# Minibinder variants against a Protochlamydia outer membrane protein domain-containing protein

The target is a Protochlamydia outer membrane protein domain-containing protein from Flavobacteriales, or possibly one domain of it.

Target sequence: MIMNKWPLLLLLSFLSSLANAQEKERQSYIIPYVGWNQEKLNWNIAGNENGQYPNVLSELKWQQLRGPEMGIISAVSISSRFQVRWNFSYQAITSGTVNDTDYAGDNRALKTAEFNLQADKGYTIKTRLELSYLLWTNQTFSFRPHAGYFGSYQKLYMLDGDTPLIPGKELKSTYKPEWHGAVLGLETNFKKENWNVNLDISGMYFPQYSATANWNLREELRRPVSFEHRSKGKGFDTGLRIGYQLGQRIQPFISARYTQIEAGKGTDKLYMANGDIYKSRLNEVNSSSISFGIGVKILF

Starting binder, the first template: DPSYEHVEKEVLMIAYRSGIKYELVKIREEGDRAYYQATFYNQKGEPVVVQYEAYKNENGKLKARIIALSDDGEHFEYLPE

Predicted starting complex, target first:
Amino acid sequence: MIMNKWPLLLLLSFLSSLANAQEKERQSYIIPYVGWNQEKLNWNIAGNENGQYPNVLSELKWQQLRGPEMGIISAVSISSRFQVRWNFSYQAITSGTVNDTDYAGDNRALKTAEFNLQADKGYTIKTRLELSYLLWTNQTFSFRPHAGYFGSYQKLYMLDGDTPLIPGKELKSTYKPEWHGAVLGLETNFKKENWNVNLDISGMYFPQYSATANWNLREELRRPVSFEHRSKGKGFDTGLRIGYQLGQRIQPFISARYTQIEAGKGTDKLYMANGDIYKSRLNEVNSSSISFGIGVKILF
Amino acid sequence: DPSYEHVEKEVLMIAYRSGIKYELVKIREEGDRAYYQATFYNQKGEPVVVQYEAYKNENGKLKARIIALSDDGEHFEYLPE
Repeated sequence: MIMNKWPLLLLLSFLSSLANAQEKERQSYIIPYVGWNQEKLNWNIAGNENGQYPNVLSELKWQQLRGPEMGIISAVSISSRFQVRWNFSYQAITSGTVNDTDYAGDNRALKTAEFNLQADKGYTIKTRLELSYLLWTNQTFSFRPHAGYFGSYQKLYMLDGDTPLIPGKELKSTYKPEWHGAVLGLETNFKKENWNVNLDISGMYFPQYSATANWNLREELRRPVSFEHRSKGKGFDTGLRIGYQLGQRIQPFISARYTQIEAGKGTDKLYMANGDIYKSRLNEVNSSSISFGIGVKILF
Repeated sequence: DPSYEHVEKEVLMIAYRSGIKYELVKIREEGDRAYYQATFYNQKGEPVVVQYEAYKNENGKLKARIIALSDDGEHFEYLPE
């Protein structure tokens, strides 16, 4: 992964400036965290643009994609009630499997191929940029709706296991989905003494799901882009943090988060090495993840 | 033969996605409809047979629908319309 350092440096500079303006109330914060994530993603396509013949031609299932996650949640108060929030996370995929099944007949009949392969490389990057509003608060509860942009970028692999699928050839196929859209959510915090329980629920709408694939499993396909998917989607996300406030600035916590996103009917374009282009219907994309983490909320 | 070419597009999607070979032959004609059989061979070399009906719809567009399936080339499961 190559990371551009300039956006991070600009963000840190901006946060420092606002922190000096906000120091008396300590409403702004930064949350470095690490964790462990398990994710899955599947899609299937039909044989033609009308979703027919067969109604499911090819089906890919990435399962048990696991690995360490790290991230930063930051929030800068711009008034007593409004915050600008920026969230970034990176998950490395260090284990997982993928099933690739193809069919010639309708209703998943007449398998033409099935492969069970390794998917123990890759990554998922997620980011959010949001505005949040402190709608209501007392000594025990706070109620904070938030809205903004959500983006996800992934690189998923289909790799050989112990025995190469094709002797003499290293299988290294990739699928790179991108989800871009809007998020609307609600954060509730319950405080008792130094304990804090934070619950977040979000809904998402994705006017853009897209993916490209580099599919070296099939020599006849064009590379580096062998096929392309486009669609629209929706999803939801829920998160829980349980933290303990130490003094005025530091709150260590544990966390769990569940995300479910899906894309509906869309387009599949298959690019042949000879220049031909074939089109079919992307029937659906489904993805979910669960993560557990530990981190520290640092108020400033 | 435009109906053969139309059926072959459907067959090629299956063949290209699975990375397998195919054989496509016309098996009969009845009135304004033509019937084709595609034989694929799966990873194990076993036959996978699909029969198509080619016809023109109300708008004059060529269509190819799957009418029968077989995993041995001898016993066919026929699909409703």

No experimental data stand behind these structures or binding outcomes; all are predictions.

## N to G at position 42 and K to A at position 63

Introduced into the template, these changes produce a predicted loss in binding. Binder N42, on strand 2, rests against target T112, which glycine hardly reaches. Binder K63, on strand 4, only grazes target N50, and alanine makes no lasting contact. Lost packing or a more flexible strand may be responsible, but neither change is tested alone. Both are dropped.

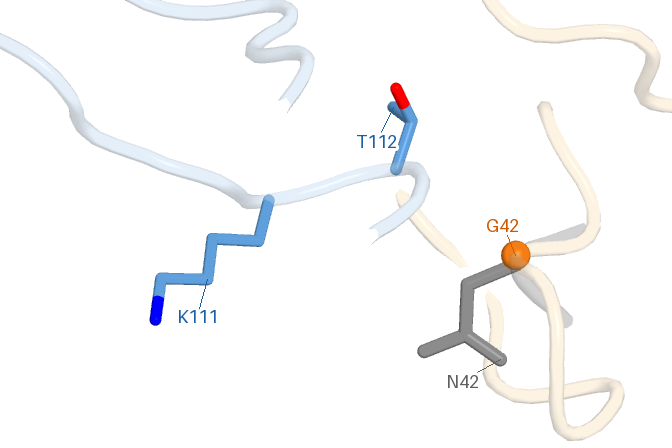
N to G at position 42 near target K111 and T112, with the old side chain gray, the new one orange and target residues blue. Here and below, any dashes link polar atoms that lie close in one sampled model; the discussion ignores those that don't recur across predictions.

## E to Q at position 10 and Y to I at position 16

Against the template, this pair is predicted to make a better binder. On helix 1, E10 only brushes target G47, N48 and Y53, whereas the neutral amide of Q10 hydrogen-bonds to N48 and the residue packs against Y53. Binder I16 keeps tyrosine's contacts with target M272 and Y278 and adds a backbone hydrogen bond to target R218. Either change could contribute, and both enter the template.

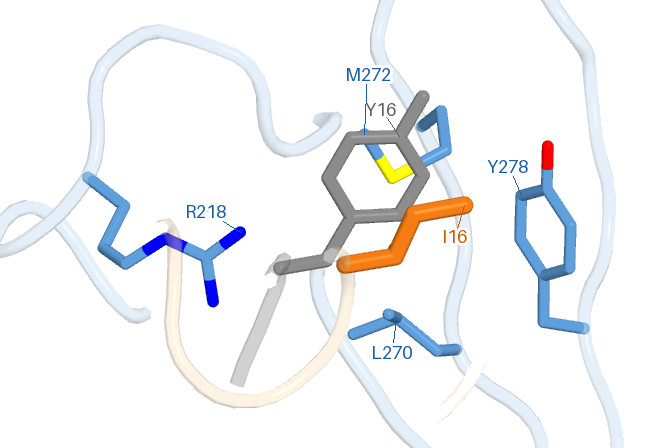
Y to I at position 16, with target R218, L270, M272 and Y278.

## I to V at position 20

The computed outcome of this change is a gain in binding. The shorter loop side chain largely withdraws from target T112, so its own contacts do not explain the gain. It may let the nearby helix settle differently: binder S18 regains a backbone hydrogen bond to target R218 while losing a hydrogen bond to target D102. V20 is carried forward.

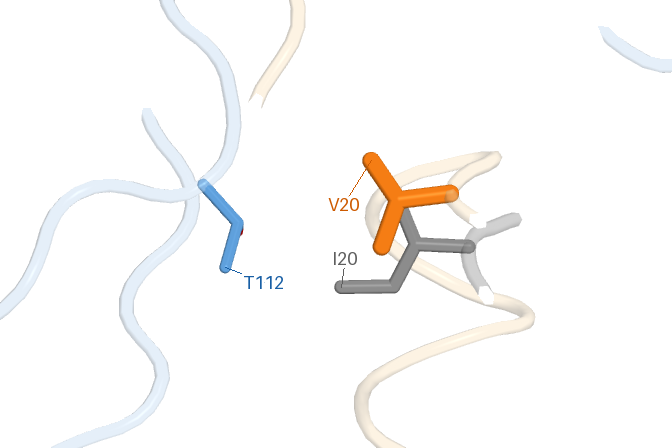
I to V at position 20, beside target T112.

## V to L at position 48

In this binder, the change is predicted to reduce binding. On strand 3, V48 sits against target L110, and leucine extends to T112 as well. However, binder R17 loses its backbone hydrogen bond to target R218, suggesting that the added packing comes with a less favorable fit elsewhere. The template keeps valine.

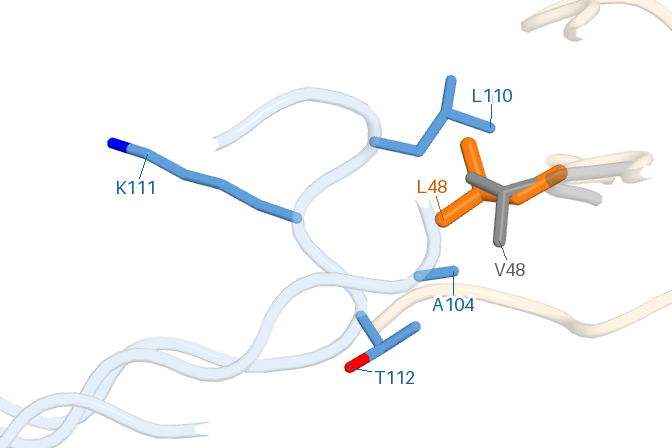
V to L at position 48, with target A104, L110, K111 and T112.

## A to D at position 64

Introducing this change lowers the binder's predicted affinity. Alanine and aspartate both just skim target Y53 from strand 4, so the new charge finds no partner on the target. Aspartate generally suits strands poorly, which may contribute, and binder S18 loses its backbone hydrogen bond to target R218. Alanine stays.

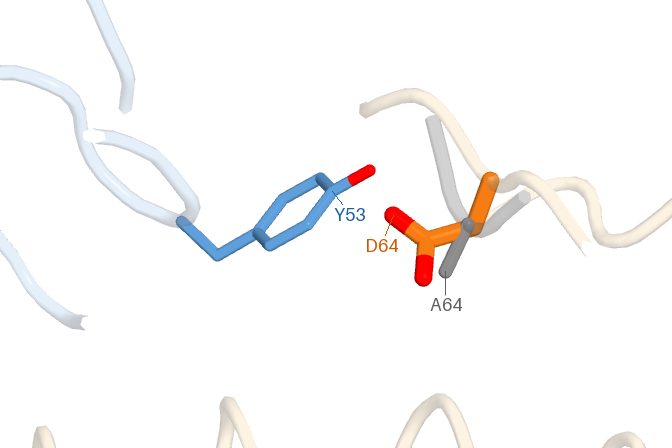
A to D at position 64 near target Y53, with the old binder laid onto the new pose.

## I to M at position 66

Introduced into the template, this change produces a modelled gain in binding. From strand 4, I66 contacts only target Y53, while methionine also reaches P54, G105 and D106. Its long, unbranched side chain seems well suited to spanning these target loops. Binder L79 also comes to rest against target D106. M66 joins the template.

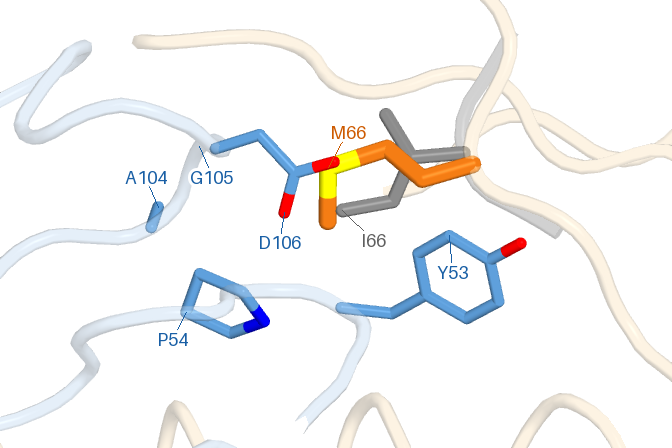
I to M at position 66, with target Y53, P54, A104, G105 and D106.

## I to Y at position 16

Against the template, this reversion is predicted to leave binding about the same. Both residues lie against target M272 and Y278 and bond to target R218 through the backbone, so these contacts do not require isoleucine. This hints that position 10 mattered more in the earlier pair, although binder Q10 loses its hydrogen bond to target N48 here without evident cost. I16 remains.

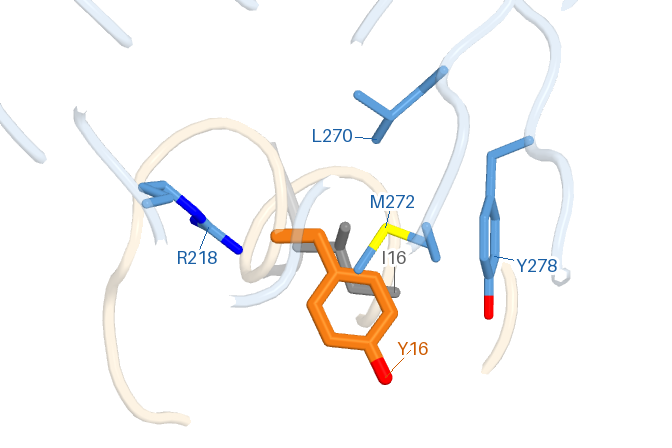
I to Y at position 16, with target R218, L270, M272 and Y278.

## L to R at position 79

The predicted outcome is no real change in binding. In this binder loop, arginine replaces leucine's packing against target D106 with a salt bridge. The attraction may only repay the cost of drawing both charges away from water. The template keeps leucine.

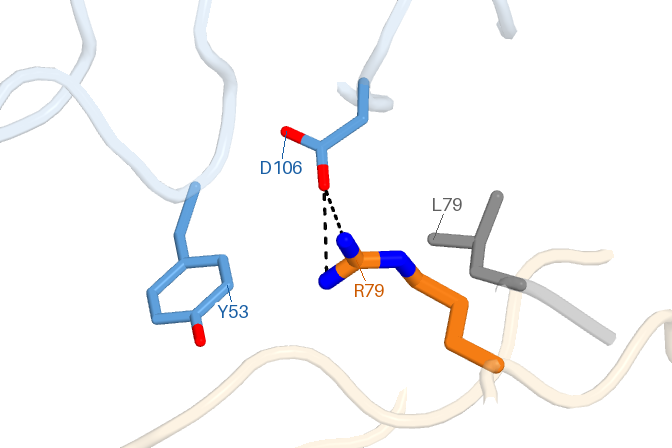
L to R at position 79, with target Y53 and D106.

## R to T at position 17 and V to Y at position 48

In this binder, the pair is not expected to alter binding appreciably. On helix 1, R17 lies across target I45, L57, F227 and L270 and forms a salt bridge with D268. Threonine retains only the L57 contact and the backbone hydrogen bond to target R218. Binder Y48 reaches beyond target L110 to K111 and T112, and binder M13 picks up target L57 and L270, possibly offsetting the loss. Neither change is kept.

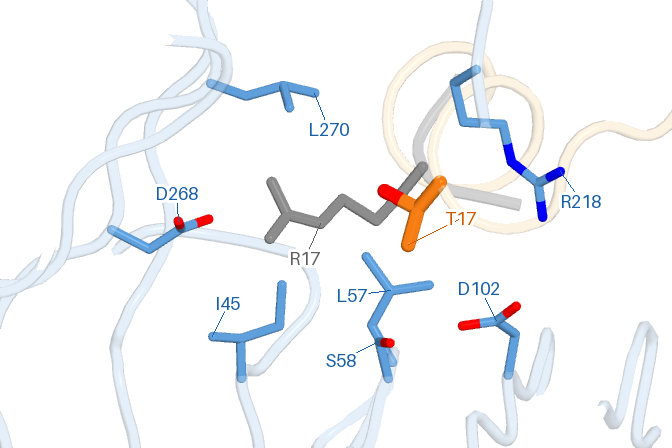
R to T at position 17, with target residues including I45, L57, R218, D268 and L270.

## M to Q at position 66

Introducing this change keeps the binder's predicted affinity about level. Glutamine still packs against target Y53 but trades methionine's other contacts for hydrogen bonds to the backbone of target A104 and D106. That loop apparently accepts either polar or nonpolar partners. M66 stays.

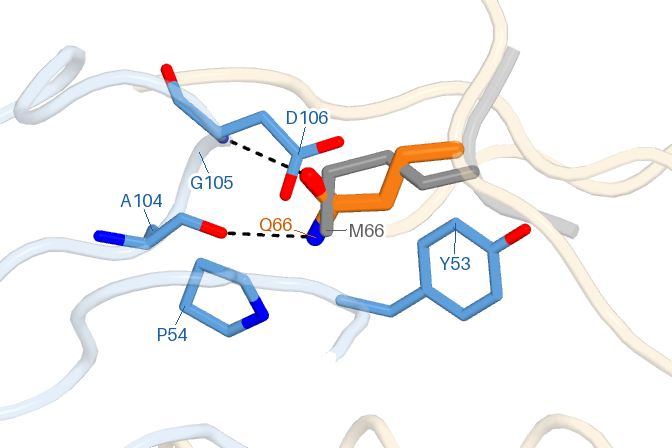
M to Q at position 66, with target Y53, P54, A104, G105 and D106.

## Q to D at position 10

Introduced into the template, this change produces no net shift in computed binding. The shorter aspartate gives up the hydrogen bond to target N48 and most contact with target Y53. These interactions appear dispensable in this template, leaving the source of the earlier paired gain uncertain. Q10 is retained.

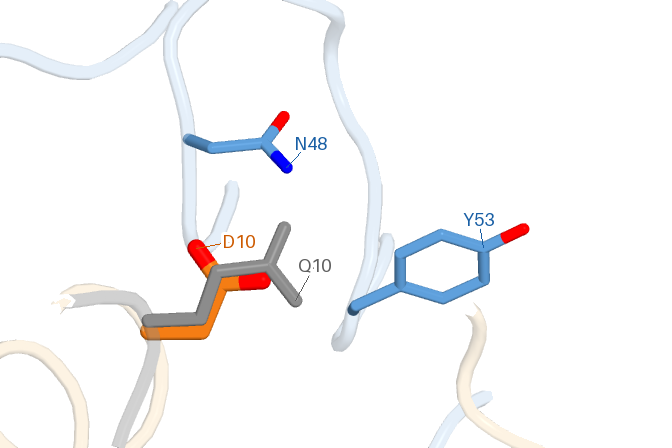
Q to D at position 10, with target N48 and Y53.

## I to M at position 14 and A to L at position 64

Against the template, this variant is predicted to be a poorer binder. On helix 1, M14 keeps isoleucine's contacts with target P54 and A104 and adds L57. Binder L64, like alanine, scarcely meets target Y53. Along the helix, binder Q10, I16 and R17 lose interactions with target N48, Y278 and F227, respectively, despite gains at binder M13 and S18. The helix may sit less well, but neither change can be singled out. Both are dropped.

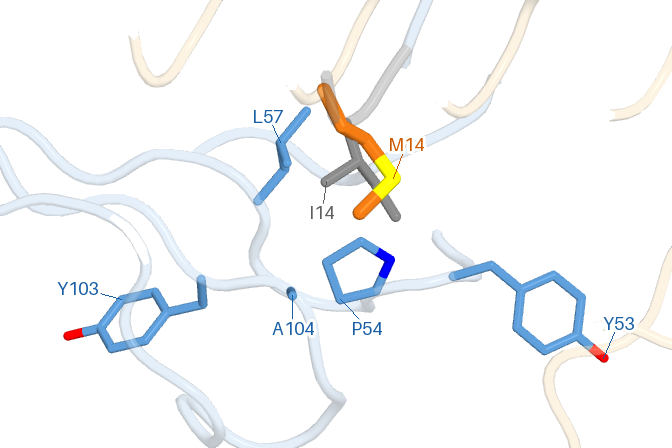
I to M at position 14, with target Y53, P54, L57, Y103 and A104.

## V to L at position 48 and L to Q at position 69

The modelled outcome of this pair is no real change in binding. Binder L48 again adds contact with target T112. On strand 4, Q69 preserves leucine's packing against target G105 and L110 and hydrogen-bonds to the D106 backbone, while binder M66 loses target G105 and D106. Glutamine might compensate for L48, but the template has changed since L48 was tested alone. Neither is carried forward.

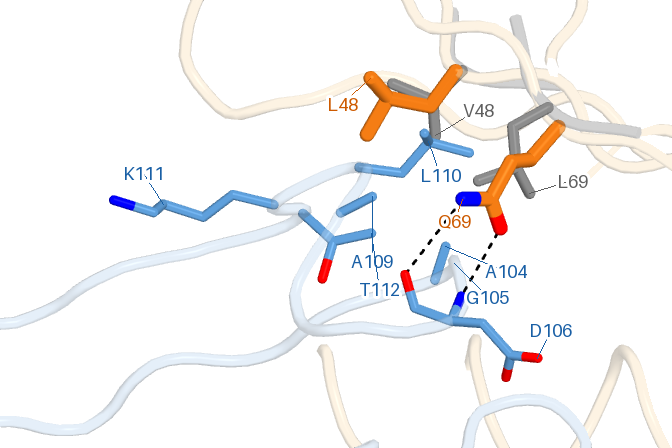
L to Q at position 69 and V to L at position 48, with target residues including G105, D106, L110 and T112.

## R to Y at position 17 and M to E at position 66

In this binder, these changes do not noticeably alter predicted binding. Binder Y17 covers much of arginine's hydrophobic patch and replaces the salt bridge to target D268 with a hydrogen bond. Binder E66 loses target Y53 and P54 and bonds to the backbone of target D106, while bringing a like charge close to that aspartate. Gains and penalties may cancel. The template stands.

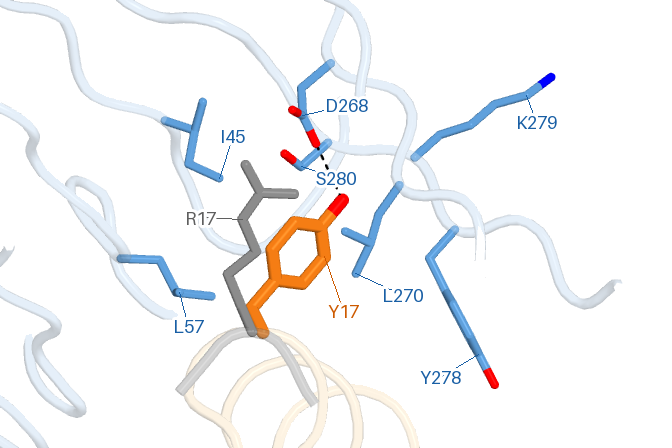
R to Y at position 17, with target residues including I45, L57, D268, L270 and Y278.

## E to D at position 23

Introducing this change leaves the expected affinity much as it is. Neither residue makes sustained contact with the target from strand 1, and the charge is the same, which probably explains the result. E23 stays.

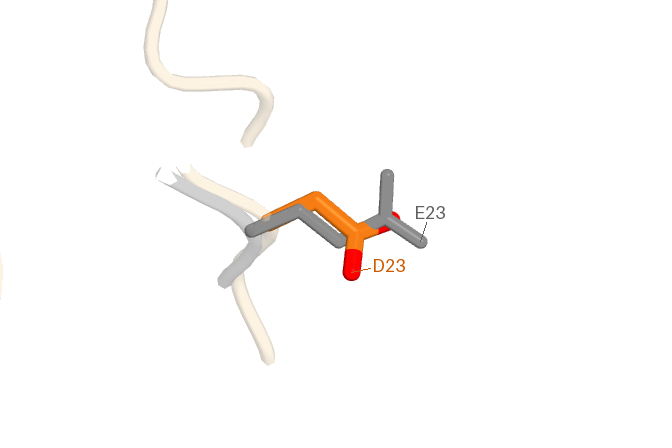
E to D at position 23, with no target residue near enough to draw.

## R to Q at position 65

Introduced into the template, this change makes no net difference to predicted binding. Both side chains lean on target Y53 from strand 4, suggesting that this contact needs no positive charge. The template keeps R65.

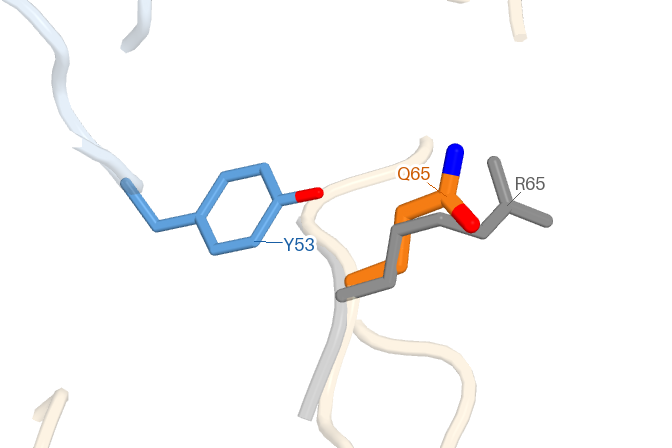
R to Q at position 65, beside target Y53.

## The final design and what the predictions favor

The best design carries E to Q at position 10, Y to I at position 16, I to V at position 20 and I to M at position 66. It is predicted to bind far better than the starting binder, and its interface is modelled with confidence.

Final sequence: DPSYEHVEKQVLMIAIRSGVKYELVKIREEGDRAYYQATFYNQKGEPVVVQYEAYKNENGKLKARMIALSDDGEHFEYLPE

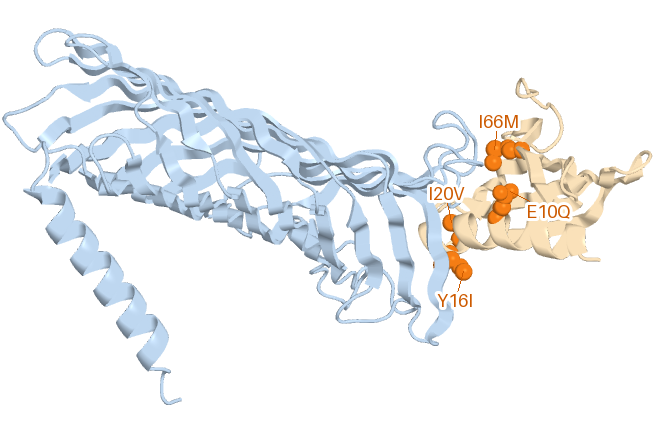
The whole final complex, with the target pale blue, the binder pale orange and side chains that differ from the start as orange spheres.

The predictions favor a helix 1 that covers the target's hydrophobic surface: binder M13 and I16 against target Y278, I14 against target P54 and A104, and R17 across the patch around target L57, with a salt bridge to D268. Backbone hydrogen bonds from positions 16 and 17 hold target R218. Position 16 accepts isoleucine or tyrosine, and position 10 glutamine or aspartate. Replacements for R17 are tolerated, but are tested only alongside other changes.

Around target T112, the favored design places polar S18, N42 and Q43, with valine preferred to isoleucine at position 20. Binder V48 and L69 cover target L110, and binder F40 and V50 meet target A104. Position 66 does best with a long, unbranched, neutral side chain, methionine or glutamine, that links target Y53 to the loop around G105.

The predictions argue against aspartate at position 64, leucine alone at position 48, and the binder pairs G42 with A63 and M14 with L64. An added contact or salt bridge does not by itself improve predicted binding, so each should be weighed against what the rest of the interface gives up.